Mutations in a minibinder against an archaeal TRAM domain-containing protein

The target is a TRAM domain-containing protein from Archaea, or possibly one domain of it, with this sequence: MGDQTEKTGRFLVTHAEDDSAVLKDVDDSQVHTLAENPGVEAGDVLDATVRAVPPMGVSWSVVAVDERRSLRVERSEEPPTARERDLAATQETGEVKREERAGMGEIHVISVPDERTDEAVDDVLDDEATLVRAARMDDVVRVEVRTEPGVVAVRYLP

Its binding site spans several strands and their neighbouring loops. The starting design is an 84-residue minibinder with three helices: GIKVEIDSLNKDKNLEEILFLKSKRAKELIKLRIKIAKMSKDAKEEDEKKVMKKGMKELNKFVKKYGGKGEFNEFFIRMKDLNQ

The two are predicted to dock like this:
């Protein structure tokens, strides 16, 4: 009995198929692979308990879900705000500036070469780290990406 | 961070090739994790060593091609336990 591994935590669903899923613990970065899908989709965040499946203990199952929310990540047609542009003007290519929003959430302003802006937006939209960061923020359910040449503003919103 | 990685990689490889390799590696890692999980879910206790040897073979192929042995620490820990 003492060799059964269980843990309670917050997990981002990074991949989901009809018969499998991959979870990432957002606090310790451990990956928990499920050999079945308990009804989750990629982008879901679970406050849950997971257990290693005997006898080998290399696959996992979800044994309880306390809360579930679905993160949305989308590109906006709105341009970056004046504040986001000001932040971008203070940084070198490849730098990221972070600022808390007046209400809730954060903005992360990324400076990129003008000609690579759309590619960088696609990278942010597909980057697992974007979702992991959002999952760690208790009140955030939406990530909005705004852009103009040379600037990618990632907005973590309630 | 990202800035440090970008600066280092610009000396050796162009950024586009590095980002492409990361994406391909990520896809193959997901496939491998699912494959190992499915083999281990169905394993009987008497088959544990056989399944782990098969999984280790697949892992070694992945690491040879893409590197990154540390992302399979739980698998290596379990393999150590089975080999005593």
């Amino acid at each position: 009995m003492g060799d059964q591994t269980e843990k309670t935590g917050r997990f981002l669903v990074t991949h989901a198929e009809d018969d499998s899923a991959v979870l990432k613990d957002v606090d310790d970065s451990q990956v928990h692979t499920l050999a079945e899908n308990p009804g989750v989709e990629a982008g879901d965040v679970l406050d849950a308990t997971v257990r290693a499946v005997p006898p080998m203990g290399v696959s996992w199952s979800v044994v309880a879900v306390d809360e579930r929310r679905s993160l949305r990540v989308e590109r906006s047609e709105e341009p970056p705000t004046a504040r986001e542009r000001d932040l971008a003007a203070t940084q070198e290519t490849g730098e990221v500036k972070r600022e808390e929003r007046a209400g809730m959430g954060e903005i992360h302003v990324i400076s990129v070469p003008d000609e690579r802006t759309d590619e960088a937006v696609d990278d942010v939209l597909d980057d697992e780290a974007t979702l992991v960061r959002a999952a760690r923020m208790d009140d955030v359910v939406r990530v909005e990406v705004r852009t103009e040449p040379g600037v990618v503003a990632v907005r973590y919103l309630p | 961070g990202i800035k440090v990685e970008i600066d280092s990689l610009n000396k050796d490889k162009n950024l586009e090739e590095i980002l492409f390799l990361k994406s391909k590696r990520a896809k193959e890692l997901i496939k491998l994790r699912i494959k190992i999980a499915k083999m281990s879910k169905d394993a009987k206790e008497e088959d544990e060593k056989k399944v782990m040897k098969k999984g280790m073979k697949e892992l070694n192929k992945f690491v040879k091609k893409y590197g990154g042995k540390g992302e399979f620490n739980e698998f290596f820990i379990r393999m150590k336990d089975l080999n005593q």

Binder helix 1 lies across target strand residues H15, S20, V31 and T33 and forms salt bridges with target D19 and E36. All three helices meet the target loop running from P55 to S59. All structures and binding effects described here come from computational prediction, not from laboratory measurement. Each trial modifies the best design so far, called the baseline.

Relative to the starting design, E48->R and D81->E together are predicted to strengthen the association with the target. In helix 2, E48 rests against target P55, whereas R48 rests against M56. Position 81, in helix 3, has no steady contact in either form. This makes arginine the likelier contributor, but the trial does not separate the two. Both mutations are carried forward.

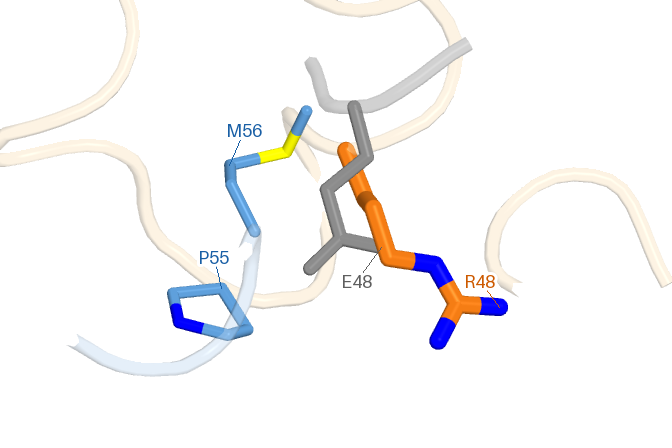
E48->R beside target P55 and M56, with the old side chain in gray, the new one in orange and target residues in blue. Throughout, dashed lines are the polar contacts of just the one model drawn; some don't hold up in repeat predictions, and the text doesn't count them.

Owing to L19->K, in helix 1, the modelled complex strengthens. Neither side chain touches the target consistently, and the binder shifts position. Lysine may suit the nearby acidic target residues E119, D123 and D126, although no direct contact explains the gain at this stage. K19 joins the baseline.

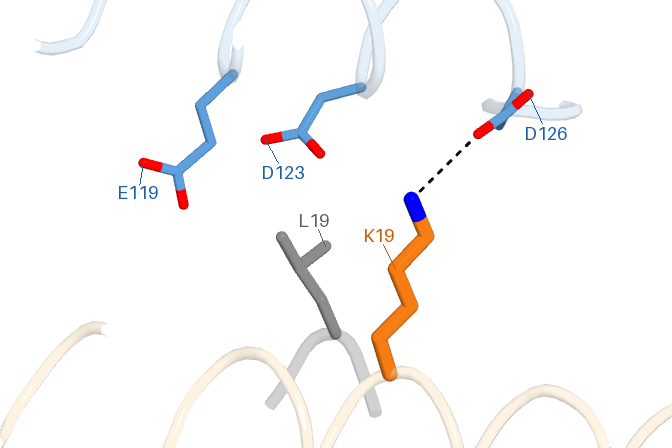
L19->K with target E119, D123 and D126.

With E74->S, in helix 3, the binder is predicted to hold the target about as firmly. E74 lies against target Q30 and hydrogen-bonds to it, and the shorter serine does neither. The interaction therefore seems to add little, perhaps because water can satisfy the same polar groups. The baseline keeps E74.

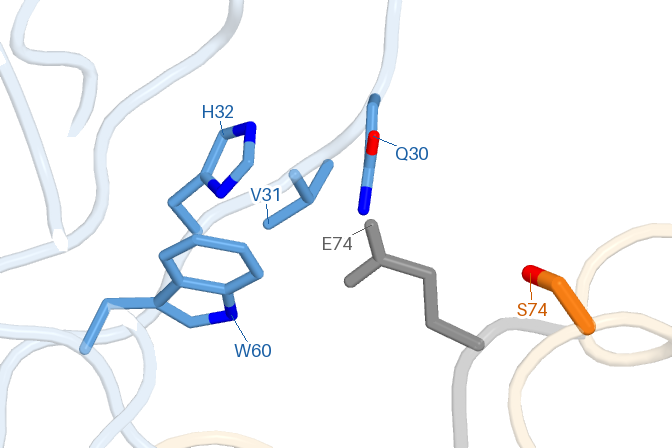
E74->S with target Q30, V31, H32 and W60.

In terms of predicted binding, F75->V leaves the binder on par with the baseline. The helix 3 phenylalanine sits against target V58, which the smaller valine only grazes. A full aromatic ring appears unnecessary here, but valine offers no advantage, and F75 stays.

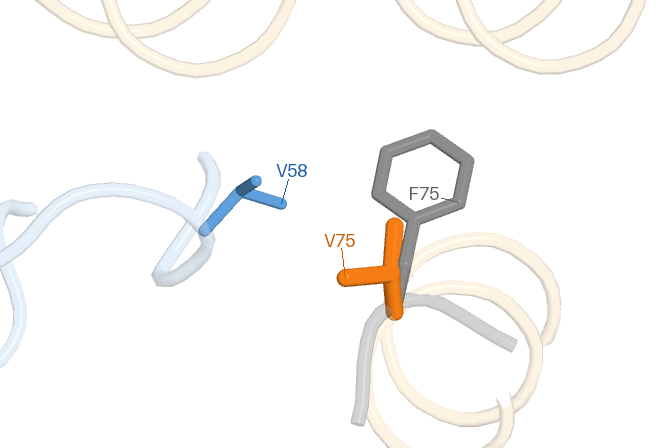
F75->V beside target V58.

The mutation A37->Y is expected to weaken the complex greatly. A37, in helix 1, fits against target T33 and S59, while the tyrosine variant cannot be placed on the target with confidence. A methyl group lets a helix approach closely, and a bulky ring probably has no room there. A37 is retained.

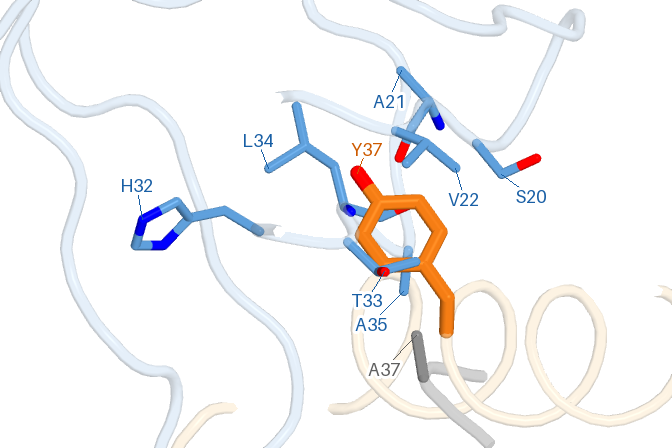
A37->Y, with the variant laid onto the earlier pose, near target S20, V22, T33 and A35.

The next mutation is I34->S, and the computed hold on the target becomes far looser. I34, one helical turn from A37, presses against target S20. With serine, no reliable binding arrangement emerges. The small polar side chain presumably cannot cover the strand surface as the branched hydrocarbon does. The baseline keeps I34.

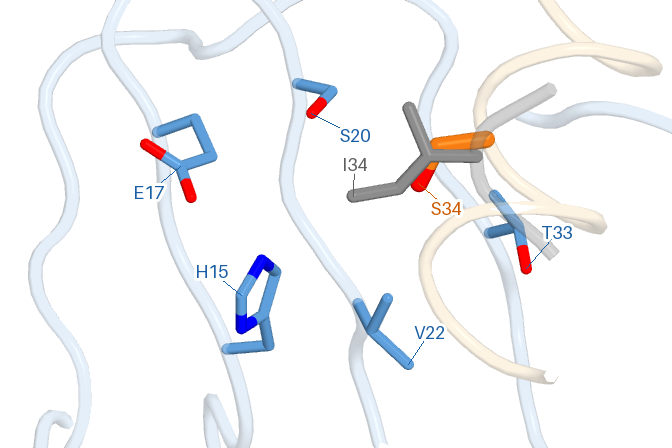
I34->S with target H15, E17, S20, V22 and T33.

Relative to the baseline, E74->V does not appreciably alter the predicted association. The contacts with target Q30 disappear, the binder shifts, and binder R78 loses its hydrogen bond to the backbone of target M56. As with serine, the link to Q30 looks dispensable. The mutation is not adopted.

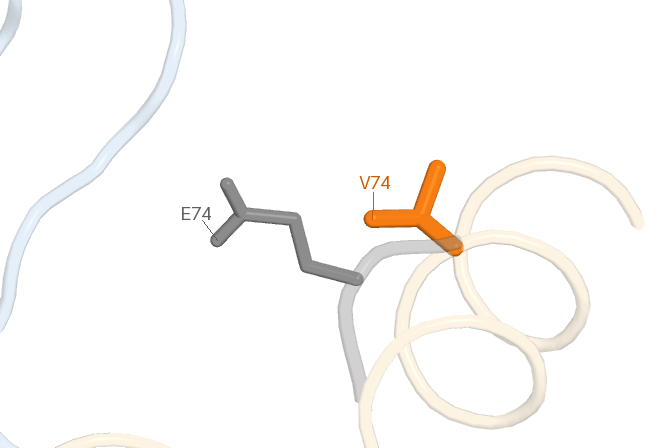
E74->V, with the old binder laid onto the new pose and no target residue near enough to draw.

After E45->F, in the loop between helices 1 and 2, the modelled complex stays about as strong as before. Glutamate only brushes target P55, whereas phenylalanine settles against it. Aromatic rings often pair well with proline, yet this added contact brings no evident benefit. E45 remains.

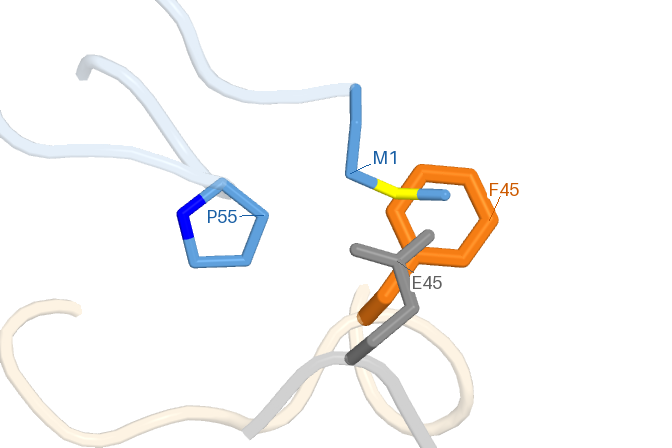
E45->F with target M1 and P55.

With K41->W, the binder is predicted to hold the target much less firmly. K41, in helix 1, lies against target A35 and forms a salt bridge with E36. The tryptophan variant has no dependable placement. Losing the positive charge, introducing a rigid, bulky ring, or both could be responsible. K41 is kept.

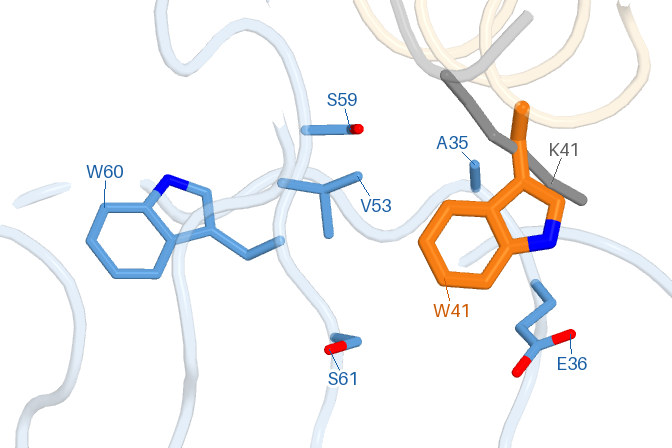
K41->W with target A35, E36, V53 and S59.

In terms of computed binding, G55->I makes the binder superior to the baseline. The helix 2 glycine has no steady target contact, and isoleucine just reaches target M56. Meanwhile, binder E74 loses its contacts with target Q30, and binder R78 loses its hydrogen bond to the M56 backbone. These contacts hardly explain the gain, though replacing a flexible glycine may steady the helix. I55 is carried forward.

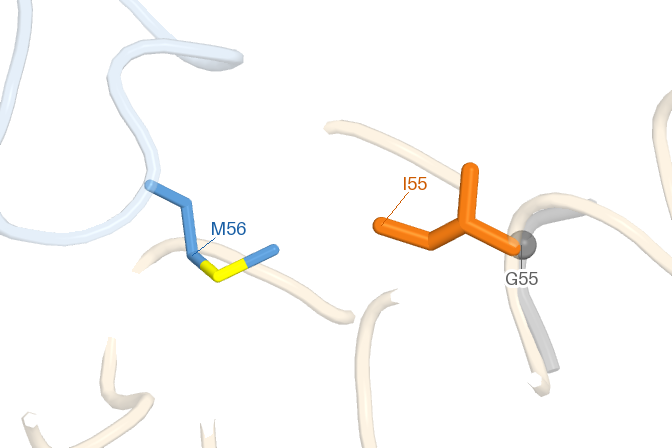
G55->I beside target M56.

M52->K, also in helix 2, is expected to strengthen the complex. Methionine lies against target M56, which lysine only skims. Elsewhere, binder S40 gains a hydrogen bond to target S59, and binder R78 takes over from S40 in contacting target V58. Binder K19 loses a salt bridge it had by now formed with target E119, and binder I34 loses contact with target V22. The benefit may come from this wider rearrangement more than from the lysine's own contact. K52 enters the baseline.

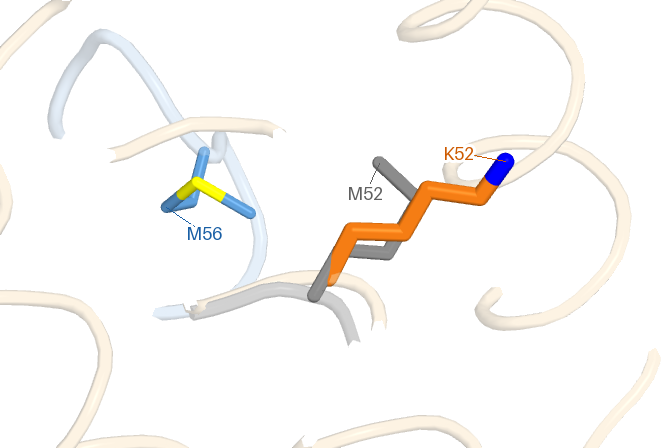
M52->K beside target M56.

The next mutation is L15->P, and the predicted hold is neither clearly tighter nor looser. L15, in helix 1, has only a marginal contact with target E119, and proline has no steady one. Proline usually disrupts helices, so its tolerance suggests that this early stretch of helix 1 matters little to the fit. L15 stays.

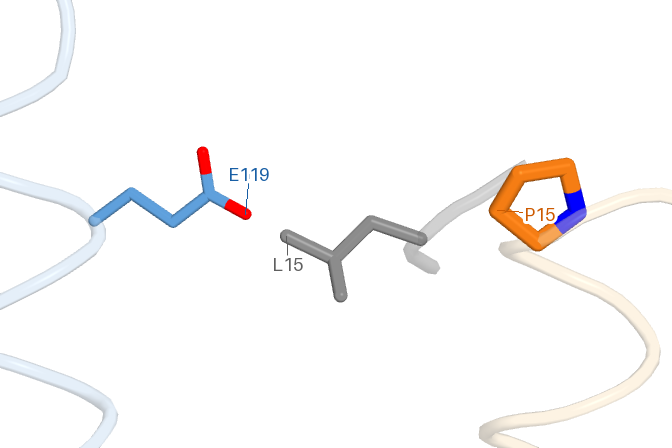
L15->P near target E119.

Relative to the baseline, S40->G strengthens the modelled association. The helix 1 serine contacts target M56 and hydrogen-bonds to S59, whereas glycine only lightly meets M56 and V58. Binder K41 regains its salt bridge with target E36 and binder R48 gains contact with target P55, while binder R78 leaves target V58. Removing the side chain may let the helix seat better against the loop, outweighing the lost hydrogen bond. G40 is adopted.

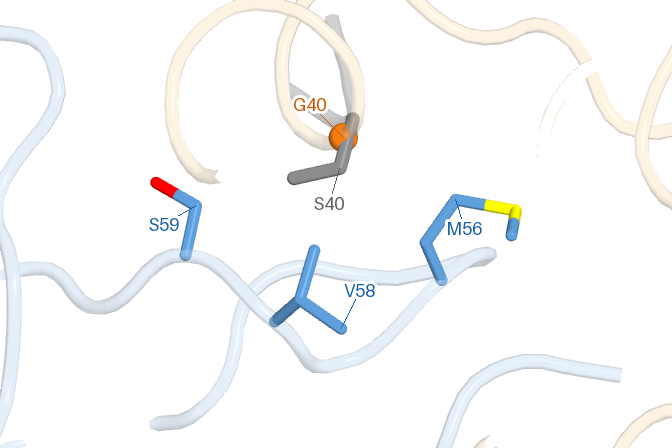
S40->G with target M56, V58 and S59.

Owing to A37->E and L82->A together, the predicted complex weakens sharply. Position 37 gives up its fit against target T33, with glutamate instead touching V58 and hydrogen-bonding to S59. In helix 3, A82 lacks the leucine's contact with target M56. The binder shifts, and its I30, R33 and I34 lose target H15, V31 and S20, respectively. New contacts from binder K22, A26 and L29 to target D126, H15 and V22 do not compensate. Crowding at position 37 would agree with the tyrosine result, but the loss of L82 may also contribute. Neither mutation is kept.

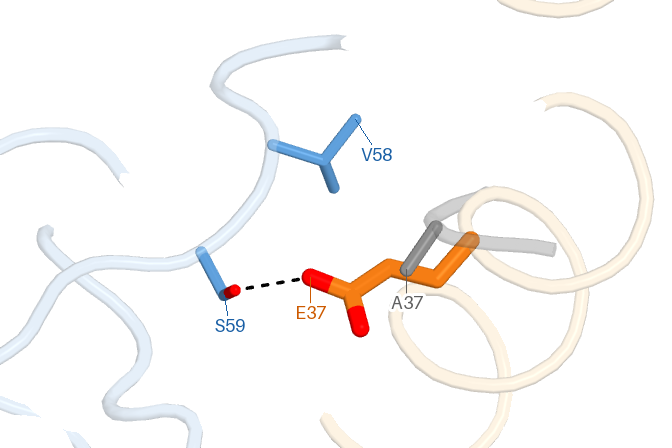
A37->E, with the old binder laid onto the new pose, beside target V58 and S59.

With L15->Y, the binder is expected to hold the target about as firmly as before. Where leucine scarcely reaches target E119, tyrosine rests on it and hydrogen-bonds to target D123. Since neither proline nor tyrosine makes a clear difference, this position appears peripheral. The baseline is unchanged.

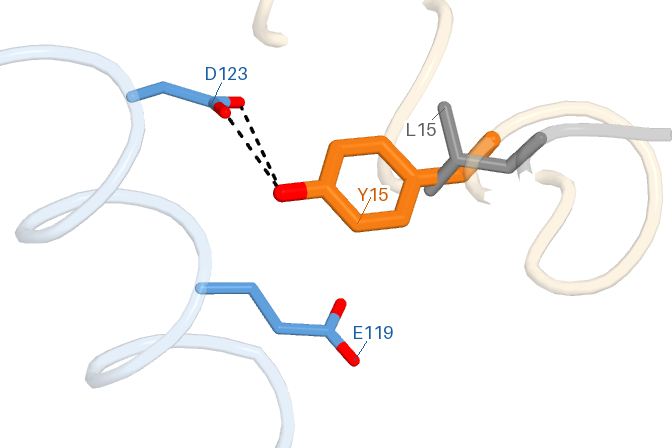
L15->Y with target E119 and D123.

In terms of predicted binding, V4->I and R33->H together leave the binder level with the baseline. Position 4, in a loop, has no steady target contact either way. In helix 1, histidine covers target V31 and T33 as arginine does, suggesting that packing matters more than charge there. Binder I34, I55 and R78 gain contacts with target V22, V58 and G57, respectively, while binder K41 loses its salt bridge with target E36. The pair is not adopted.

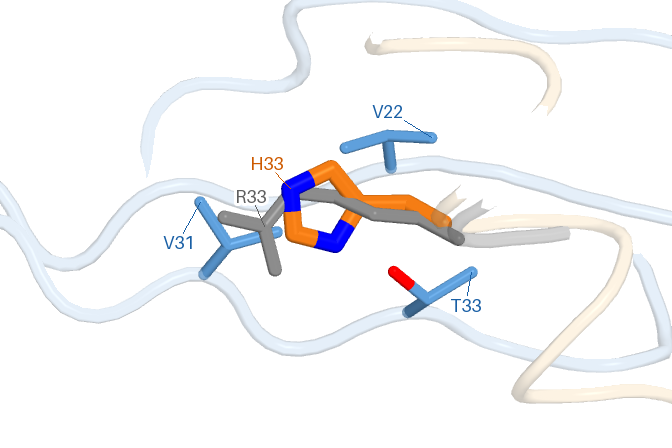
R33->H with target V22, V31 and T33.

The best design overall is the baseline established by S40->G, which also carries L19->K, E48->R, M52->K, G55->I and D81->E. It is predicted to bind far better than the starting design, and its interface is modelled with confidence. Its sequence is: GIKVEIDSLNKDKNLEEIKFLKSKRAKELIKLRIKIAKMGKDAKEEDRKKVKKKIMKELNKFVKKYGGKGEFNEFFIRMKELNQ

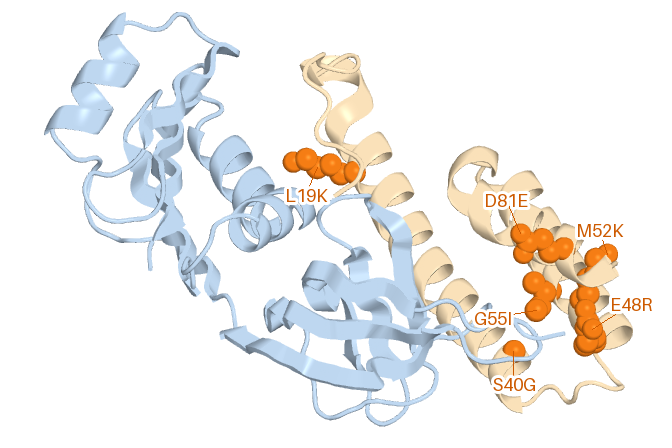
The whole final complex, with the target in pale blue, the binder in pale orange and side chains that differ from the start as orange spheres.

The predictions favor a binder whose helix 1 sits close against the target's strands and adjacent loops. That means small residues at 37 and 40, a hydrophobic side chain such as isoleucine at 34, and lysine at 41 facing target E36. Binder I30 and R33 extend the packing, while K38 and K19 pair with target D19 and D123. Target M56 is surrounded by binder A43, R48, V51, M79 and L82, with R78 hydrogen-bonding to the loop backbone, although these contacts are not tested individually. In helix 2, lysine is preferred to methionine at 52, and isoleucine to glycine at 55.

The substitutions tried at binder positions 15, 45, 74 and 75 make little predicted difference, even when they add contacts. The changes to avoid lie along the contact face of helix 1: a large side chain at 37, a small polar one at 34, and a bulky aromatic in place of K41.